# Nanobody substitutions against a DUF6984 family protein

The target is a DUF6984 family protein from Aureibaculum.

Target sequence: MKPIRDLTKEEIELTTYLLSLIPEFDVEIPKKAWTMDDEEMGSISFDLEGKAEFGEVLIQAEYEDTDGVTVLITLTEDKGGNLFELDFWKTDFTKLIEYPKPEKINQENDNN

Starting nanobody, numbered sequentially rather than by an antibody scheme: EVQLVESGGGLVQAGGSLRLSCVASGIDLSDTPSAWYRQPPGNERDWVATIRADFPIYADSVKGRFTVSRDNAKNTLYLQMNSLEPEDTATYYCWDHSGNIWGQGTLVTVSS

Backbone model:
């Protein structure tokens, strides 16, 4: 049911970049995740057993997909301080076209 | 039954302000990402702002002018709209991820 798999190179690169923006956050990136059922928007969960609880949002960012649509990116942690989800919300609810490279990311943690 | 009910729309002069409310019933907004969208006359529905936990993200066209917030005790999503422009004229809808549901909308008309 949950297709647990290794992270892709692109997922590792993005998660590494996002964590680099958070000072003093010292958590290793998990080697495995599963793809969430979000209509192919690309969200993954690090909660392999489905037993962790959402703790807090670590960082929010955005990028513009190749069709000009804004995609919202949220990295979260669970209550134990481990990574919980890397979430994508494409604002027109369509499928993700291009997985973002770090250079496309606009950080939202310093905006209202 | 799950419902979202928007209110607070109306006619306002350019440069004015309005605050929209979206009262939810049948779902708990504190557990879910929520958003405002707007549909200008004769156009498609556009994303305006999203709030996840206490972290808002805004479309570029409204940054610095609009503020999304949530009052969990009242189960209500708000959109404070300042420095309104004629291009902000639209029917404003709230949307909730958990219910995958839209309100019926509230009309905002900004006159020059």
């Amino acid at each position: 049911m949950k297709p647990i798999r290794d992270l892709t190179k692109e997922e590792i690169e993005l998660t590494t970049y996002l964590l680099s923006l958070i000072p003093e956050f010292d958590v290793e990136i998990p080697k495995k995740a599963w793809t969430m059922d979000d209509e192919e928007m690309g969200s993954i969960s690090f909660d392999l057993e489905g037993k962790a609880e959402f703790g807090e949002v670590l960082i929010q960012a955005e990028y513009e997909d190749t069709d000009g649509v804004t995609v919202l990116i949220t990295l979260t942690e669970d209550k134990g301080g481990n990574l919980f989800e890397l979430d994508f919300w494409k604002t027109d609810f369509t499928k993700l076209i291009e997985y973002p490279k770090p250079e496309k990311i606009n950080q939202e943690n310093d905006n209202n | 039954e799950v419902q979202l009910v928007e209110s607070g729309g109306g006619l306002v002069q350019a440069g004015g302000s309005l605050r929209l409310s979206c009262v939810a019933s049948g779902i708990d907004l504190s557990d879910t990402p929520s958003a405002w969208y707007r549909q200008p006359p004769g156009n498609e529905r556009d994303w305006v702002a999203t709030i996840r936990a206490d972290f808002p993200i805004y479309a570029d066209s409204v940054k610095g002018r609009f503020t999304v917030s949530r009052d969990n005790a009242k189960n209500t999503l708000y959109l404070q709209m300042n420095s309104l422009e004629p291009e902000d004229t639209a029917t404003y809808y709230c949307w909730d991820h958990s219910g995958n549901i839209w309100g019926q909308g509230t009309l905002v008309t900004v006159s020059s």

All structures and binding changes here are computed predictions, not lab measurements.

## CDR2 and its neighbors

Round 1 tests R52M, and predicted binding is weaker than for the starting template. Binder R52 forms salt bridges with target E85 and D87, which neutral methionine cannot do. The variant cannot be placed reliably, so blaming the lost charge is an inference.

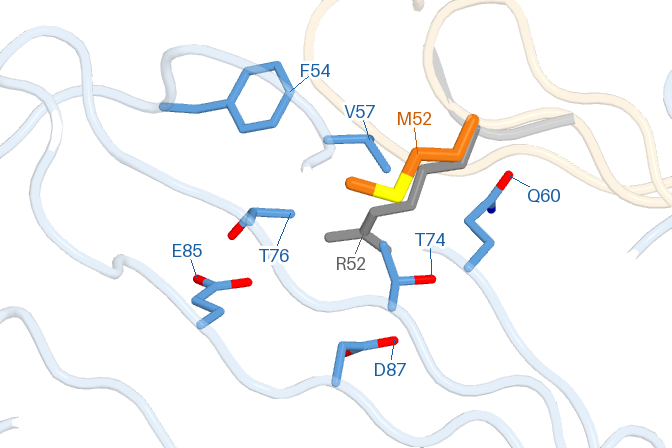
R52M near target E85 and D87, with the old side chain gray, the new one orange and target residues blue. These views use one predicted model apiece and draw its polar contacts as dashes; the description keeps to bonds found in a majority of the models.

Under F55R and P56I in round 2, modelled binding is far worse. In the template, F55 rests against target V57 and Q60, while P56 only grazes the target. Losing the aromatic ring may be costly, but no dependable pose emerges to show it.

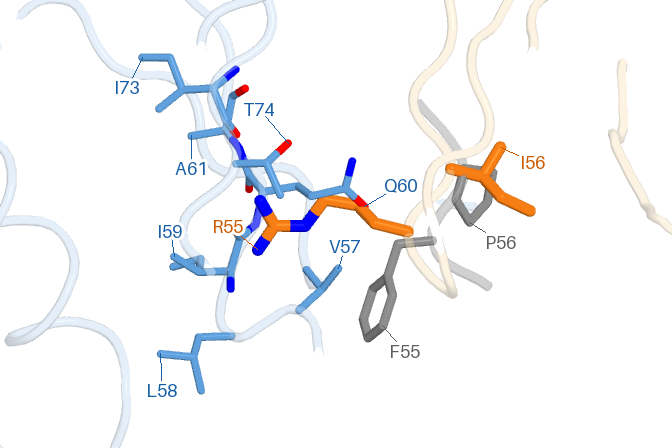
F55R and P56I laid onto the template's pose, near target V57 and Q60.

With T50V and F55W in round 3, predicted binding is about the same. V50 keeps threonine's contacts with target L72 and W89, and W55 keeps phenylalanine's with target V57 and Q60. Both substitutions are conservative, and the template stays.

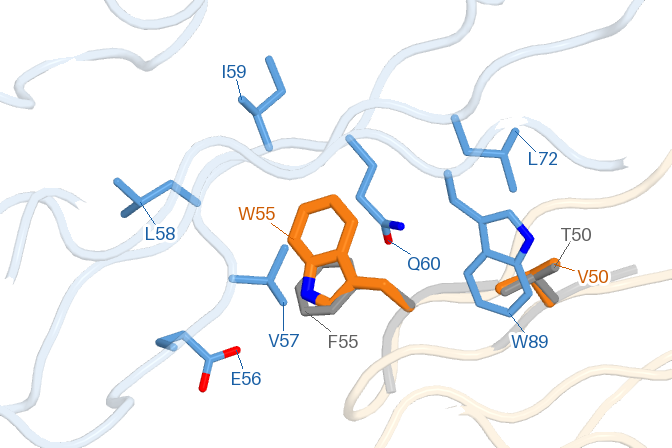
T50V and F55W beside target V57, Q60, L72 and W89.

In round 4, the binder bearing P33L, P56T and Y58K is predicted to outperform the template, and all three carry forward. L33, in CDR1, keeps proline's contact with target W89. The backbone of T56 hydrogen-bonds to target N109, and K58 forms a salt bridge with target D110, where tyrosine had no lasting partner. Lysine suits this acidic tail of the target, though no substitution can be credited alone.

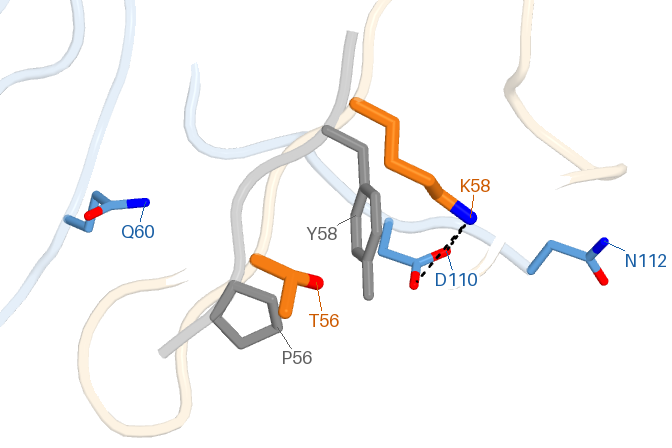
P56T and Y58K near target Q60, D110 and N112.

## The loops facing target W89 and Q60

Round 5 tests H97M in CDR3, and computed binding is stronger, so this becomes the template. Histidine and methionine both merely brush target W89, which leaves the gain unexplained locally. Elsewhere, binder R52 picks up a hydrogen bond to target T74 and binder F55 reaches target A61, so the effect may be indirect.

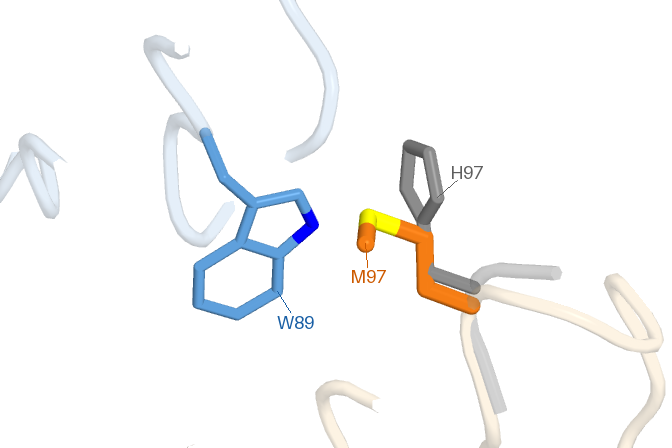
H97M beside target W89.

Under A53V and F55Y in round 6, predicted binding is better, and both join the template. V53 makes less contact with target V57 than alanine did. Y55 keeps a ring against target Q60, L72 and N109 and adds a hydrogen bond to target E62. A hydroxyl meeting a carboxylate is a plausible source of the gain, although it is not tested alone.

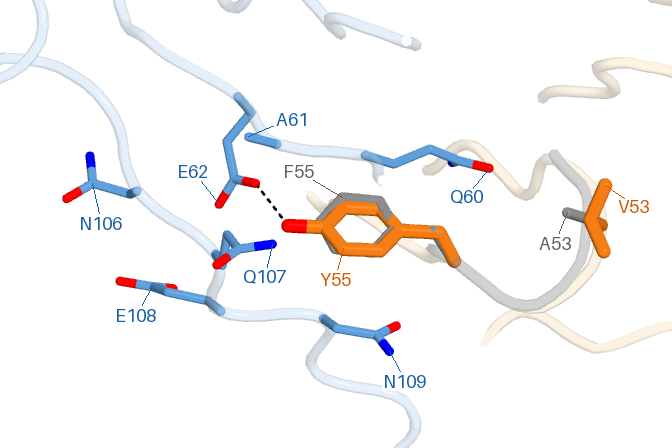
A53V and F55Y near target Q60, E62 and N109.

With L33F and Y55N in round 7, modelled binding is far weaker. F33 still meets target W89, but the small N55 lies against target V57 and Q60, giving up tyrosine's contacts with target E62, L72 and N109. Binder T56 also loses its backbone bond to target N109. Either substitution could contribute.

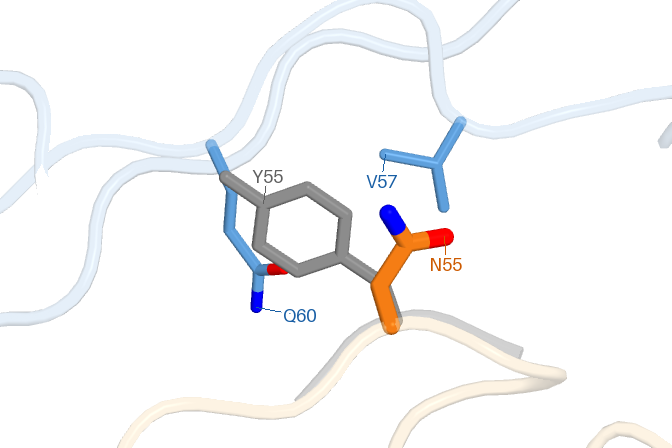
Y55N near target V57 and Q60, with the old binder laid onto the new pose.

In round 8, the binder bearing V53A and M97R is predicted to outperform the template and replaces it. The restored A53 sits against target V57 again. R97 lies along target W89 and forms a salt bridge with target D87, a natural fit for a long, positively charged side chain. The pair leaves open which substitution matters more.

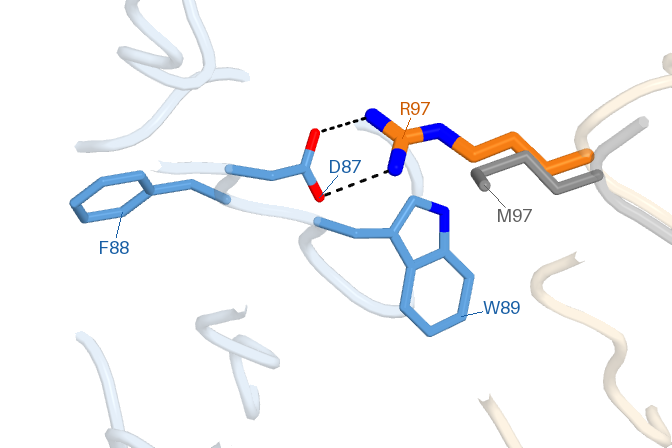
M97R beside target D87, F88 and W89.

## CDR1 and CDR2 on the target's strands

Round 9 tests L33Y, and predicted binding is far weaker. Y33 keeps leucine's contacts with target L72 and W89 and even adds hydrogen bonds to target T74 and D87. However, binder Y55 loses its hold on target E62 and L72, and binder T56 loses a backbone bond with target D110. The bulkier ring probably shifts CDR2, at a cost its own bonds do not repay.

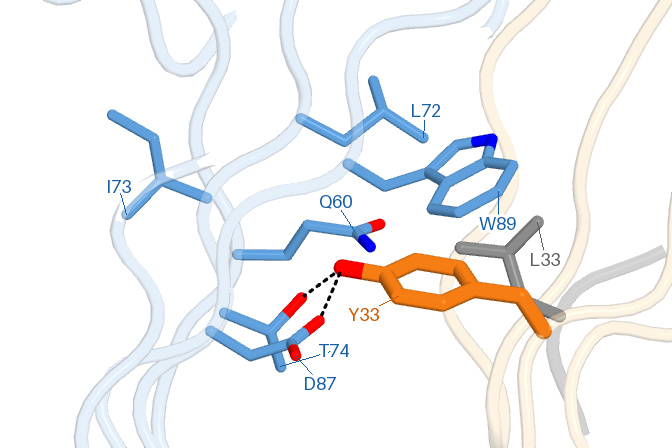
L33Y among target L72, T74, D87 and W89.

Under L33F and Y55D in round 10, computed binding is far worse. F33 keeps target W89 but loses L72. D55 touches only target V57, abandoning tyrosine's contacts around target E62 and the tail, and binder R52 swaps target D87 for E85. A short, negative side chain seems a poor match for this acidic region, though F33 may share the blame.

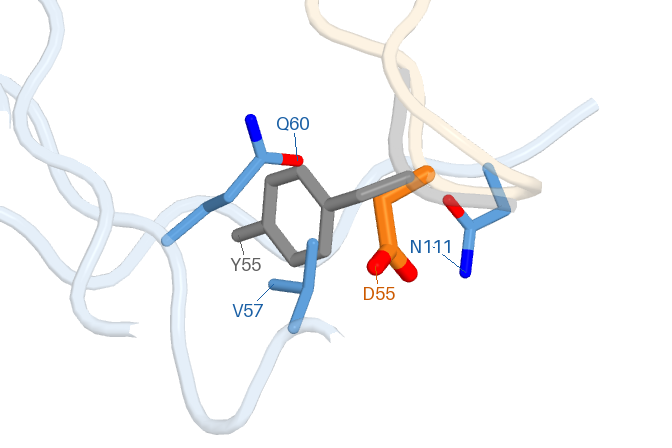
Y55D near target V57, Q60 and N111, with the old binder laid onto the new pose.

With L33F and R52S in round 11, predicted binding is far weaker. F33 retains both of leucine's partners, target L72 and W89. S52 hydrogen-bonds to target Q60 but gives up arginine's contact with target T74 and its salt bridge with target D87. That fits round 1 in suggesting that arginine matters here, although F33 again confounds the comparison.

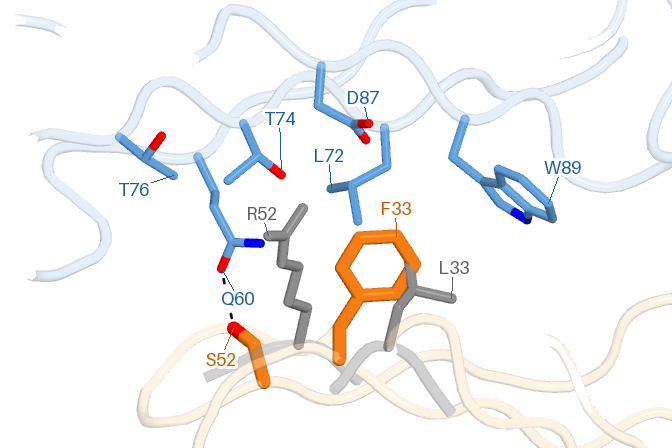
L33F and R52S near target Q60, L72, T74, D87 and W89.

## CDR3 and the contacts with the target's tail

In round 12, the binder bearing W95I and R97W is predicted to fall far short of the template. W95 lies against target W89 and F93, and isoleucine offers much less surface for that aromatic patch. Tryptophan at 97 also cannot form arginine's salt bridge with target D87. The variant's pose is too uncertain to confirm either explanation.

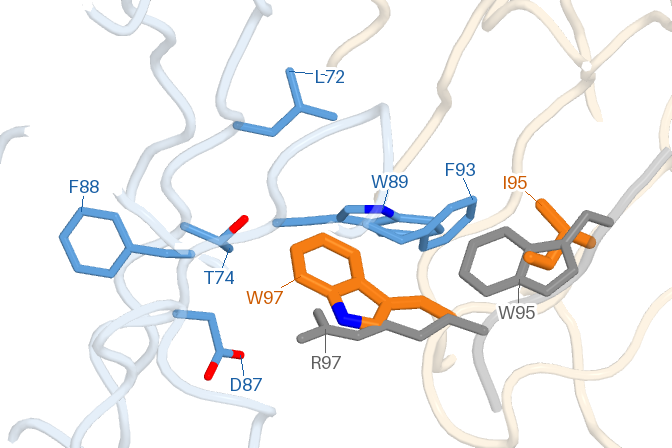
W95I and R97W near target D87, W89 and F93.

Round 13 tests K58Q and R97M, and modelled binding is weaker. K58 hydrogen-bonds to the backbone of target D110 and N112, whereas Q58 finds no stable partner, and neighboring T56 loses backbone bonds to the tail. M97 drops the salt bridge with target D87 and only skims target W89. Both substitutions remove a positive charge facing an acidic surface.

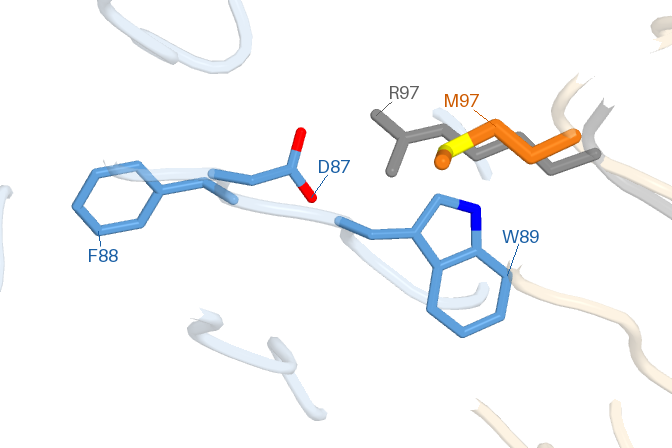
R97M beside target D87, F88 and W89.

Under T56L and R97Q in round 14, predicted binding is essentially unchanged, so the template stays. L56 preserves the backbone bonds with target N109 and D110, which need no threonine hydroxyl, and leans on target D110 and N111. Q97 loses the salt bridge with target D87, so either that bridge is dispensable or L56 compensates.

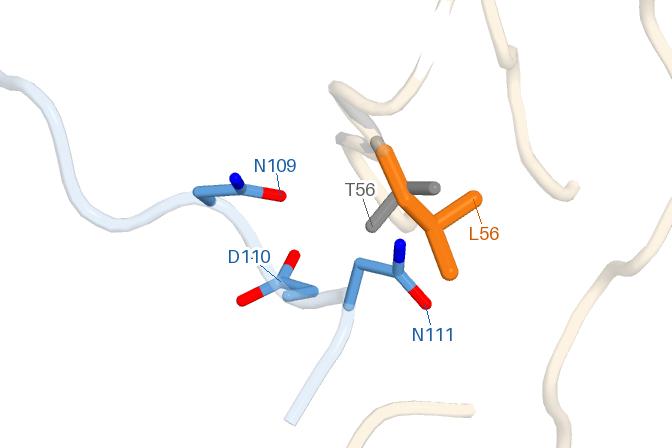
T56L beside target N109, D110 and N111.

With D54Y and Y55R in round 15, computed binding is far weaker. Y54 engages target Q60, where aspartate only skirted target N109 and N111. R55 gains a salt bridge with target E62 but loses the ring's contacts with target A61 and L72. Binder T56 and K58 also lose contacts with target D110. The new charge pair apparently cannot make up for a disturbed CDR2.

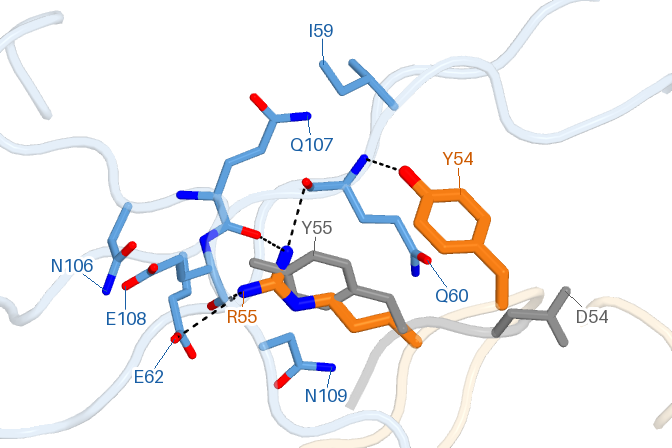
D54Y and Y55R near target Q60, E62, Q107 and E108.

In round 16, the binder bearing R97Q alone is predicted to perform like the template, which is kept. Glutamine forms no salt bridge with target D87 and makes little contact with target W89, so those arginine contacts appear dispensable. This hints that losing K58 hurt in round 13, although methionine and glutamine at 97 need not be equivalent.

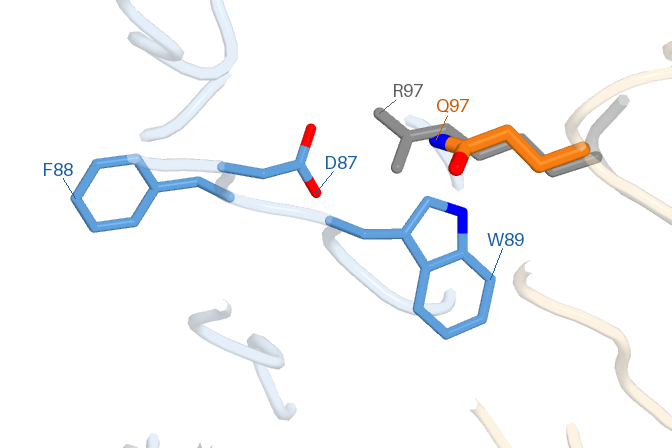
R97Q beside target D87, F88 and W89.

## What the predictions favor

The best design comes from round 8 and carries P33L, F55Y, P56T, Y58K and H97R. It is predicted to bind far better than the start, with a confidently modelled interface.

Its sequence: EVQLVESGGGLVQAGGSLRLSCVASGIDLSDTLSAWYRQPPGNERDWVATIRADYTIKADSVKGRFTVSRDNAKNTLYLQMNSLEPEDTATYYCWDRSGNIWGQGTLVTVSS

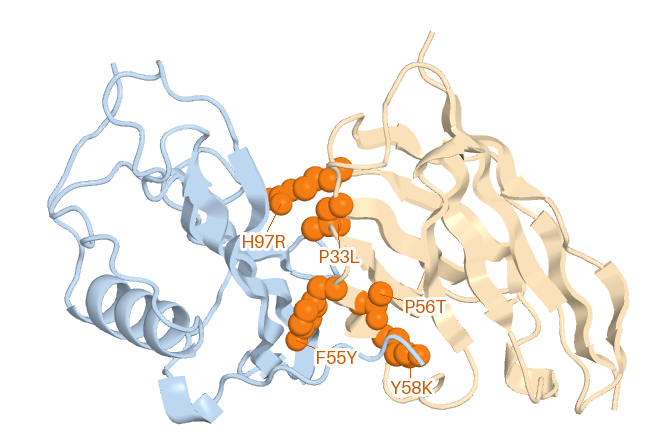
The final complex, with the target pale blue, the binder pale orange and side chains that differ from the start as orange spheres.

The predictions favor hydrophobic cover for target L72, W89 and F93. Binder L33 and W95 supply it, along with framework Y37 and W102, which were never varied. Leucine suits position 33, while tyrosine is costly and phenylalanine appears only in much poorer variants.

In CDR2, they favor arginine at 52, facing target D87, and an aromatic ring at 55, preferably a tyrosine that reaches target E62. The target's tail is held by the backbone at binder position 56, where threonine or leucine serves, and by lysine at 58. Position 97 is more forgiving, accepting arginine or glutamine.

The models argue against aromatic bulk at 33 and against removing R52. Variants that give up the ring at 55, W95 or K58 also fare worse, though always alongside another substitution. An added hydrogen bond or salt bridge is not expected to help if it costs CDR2 its grip on the target's tail.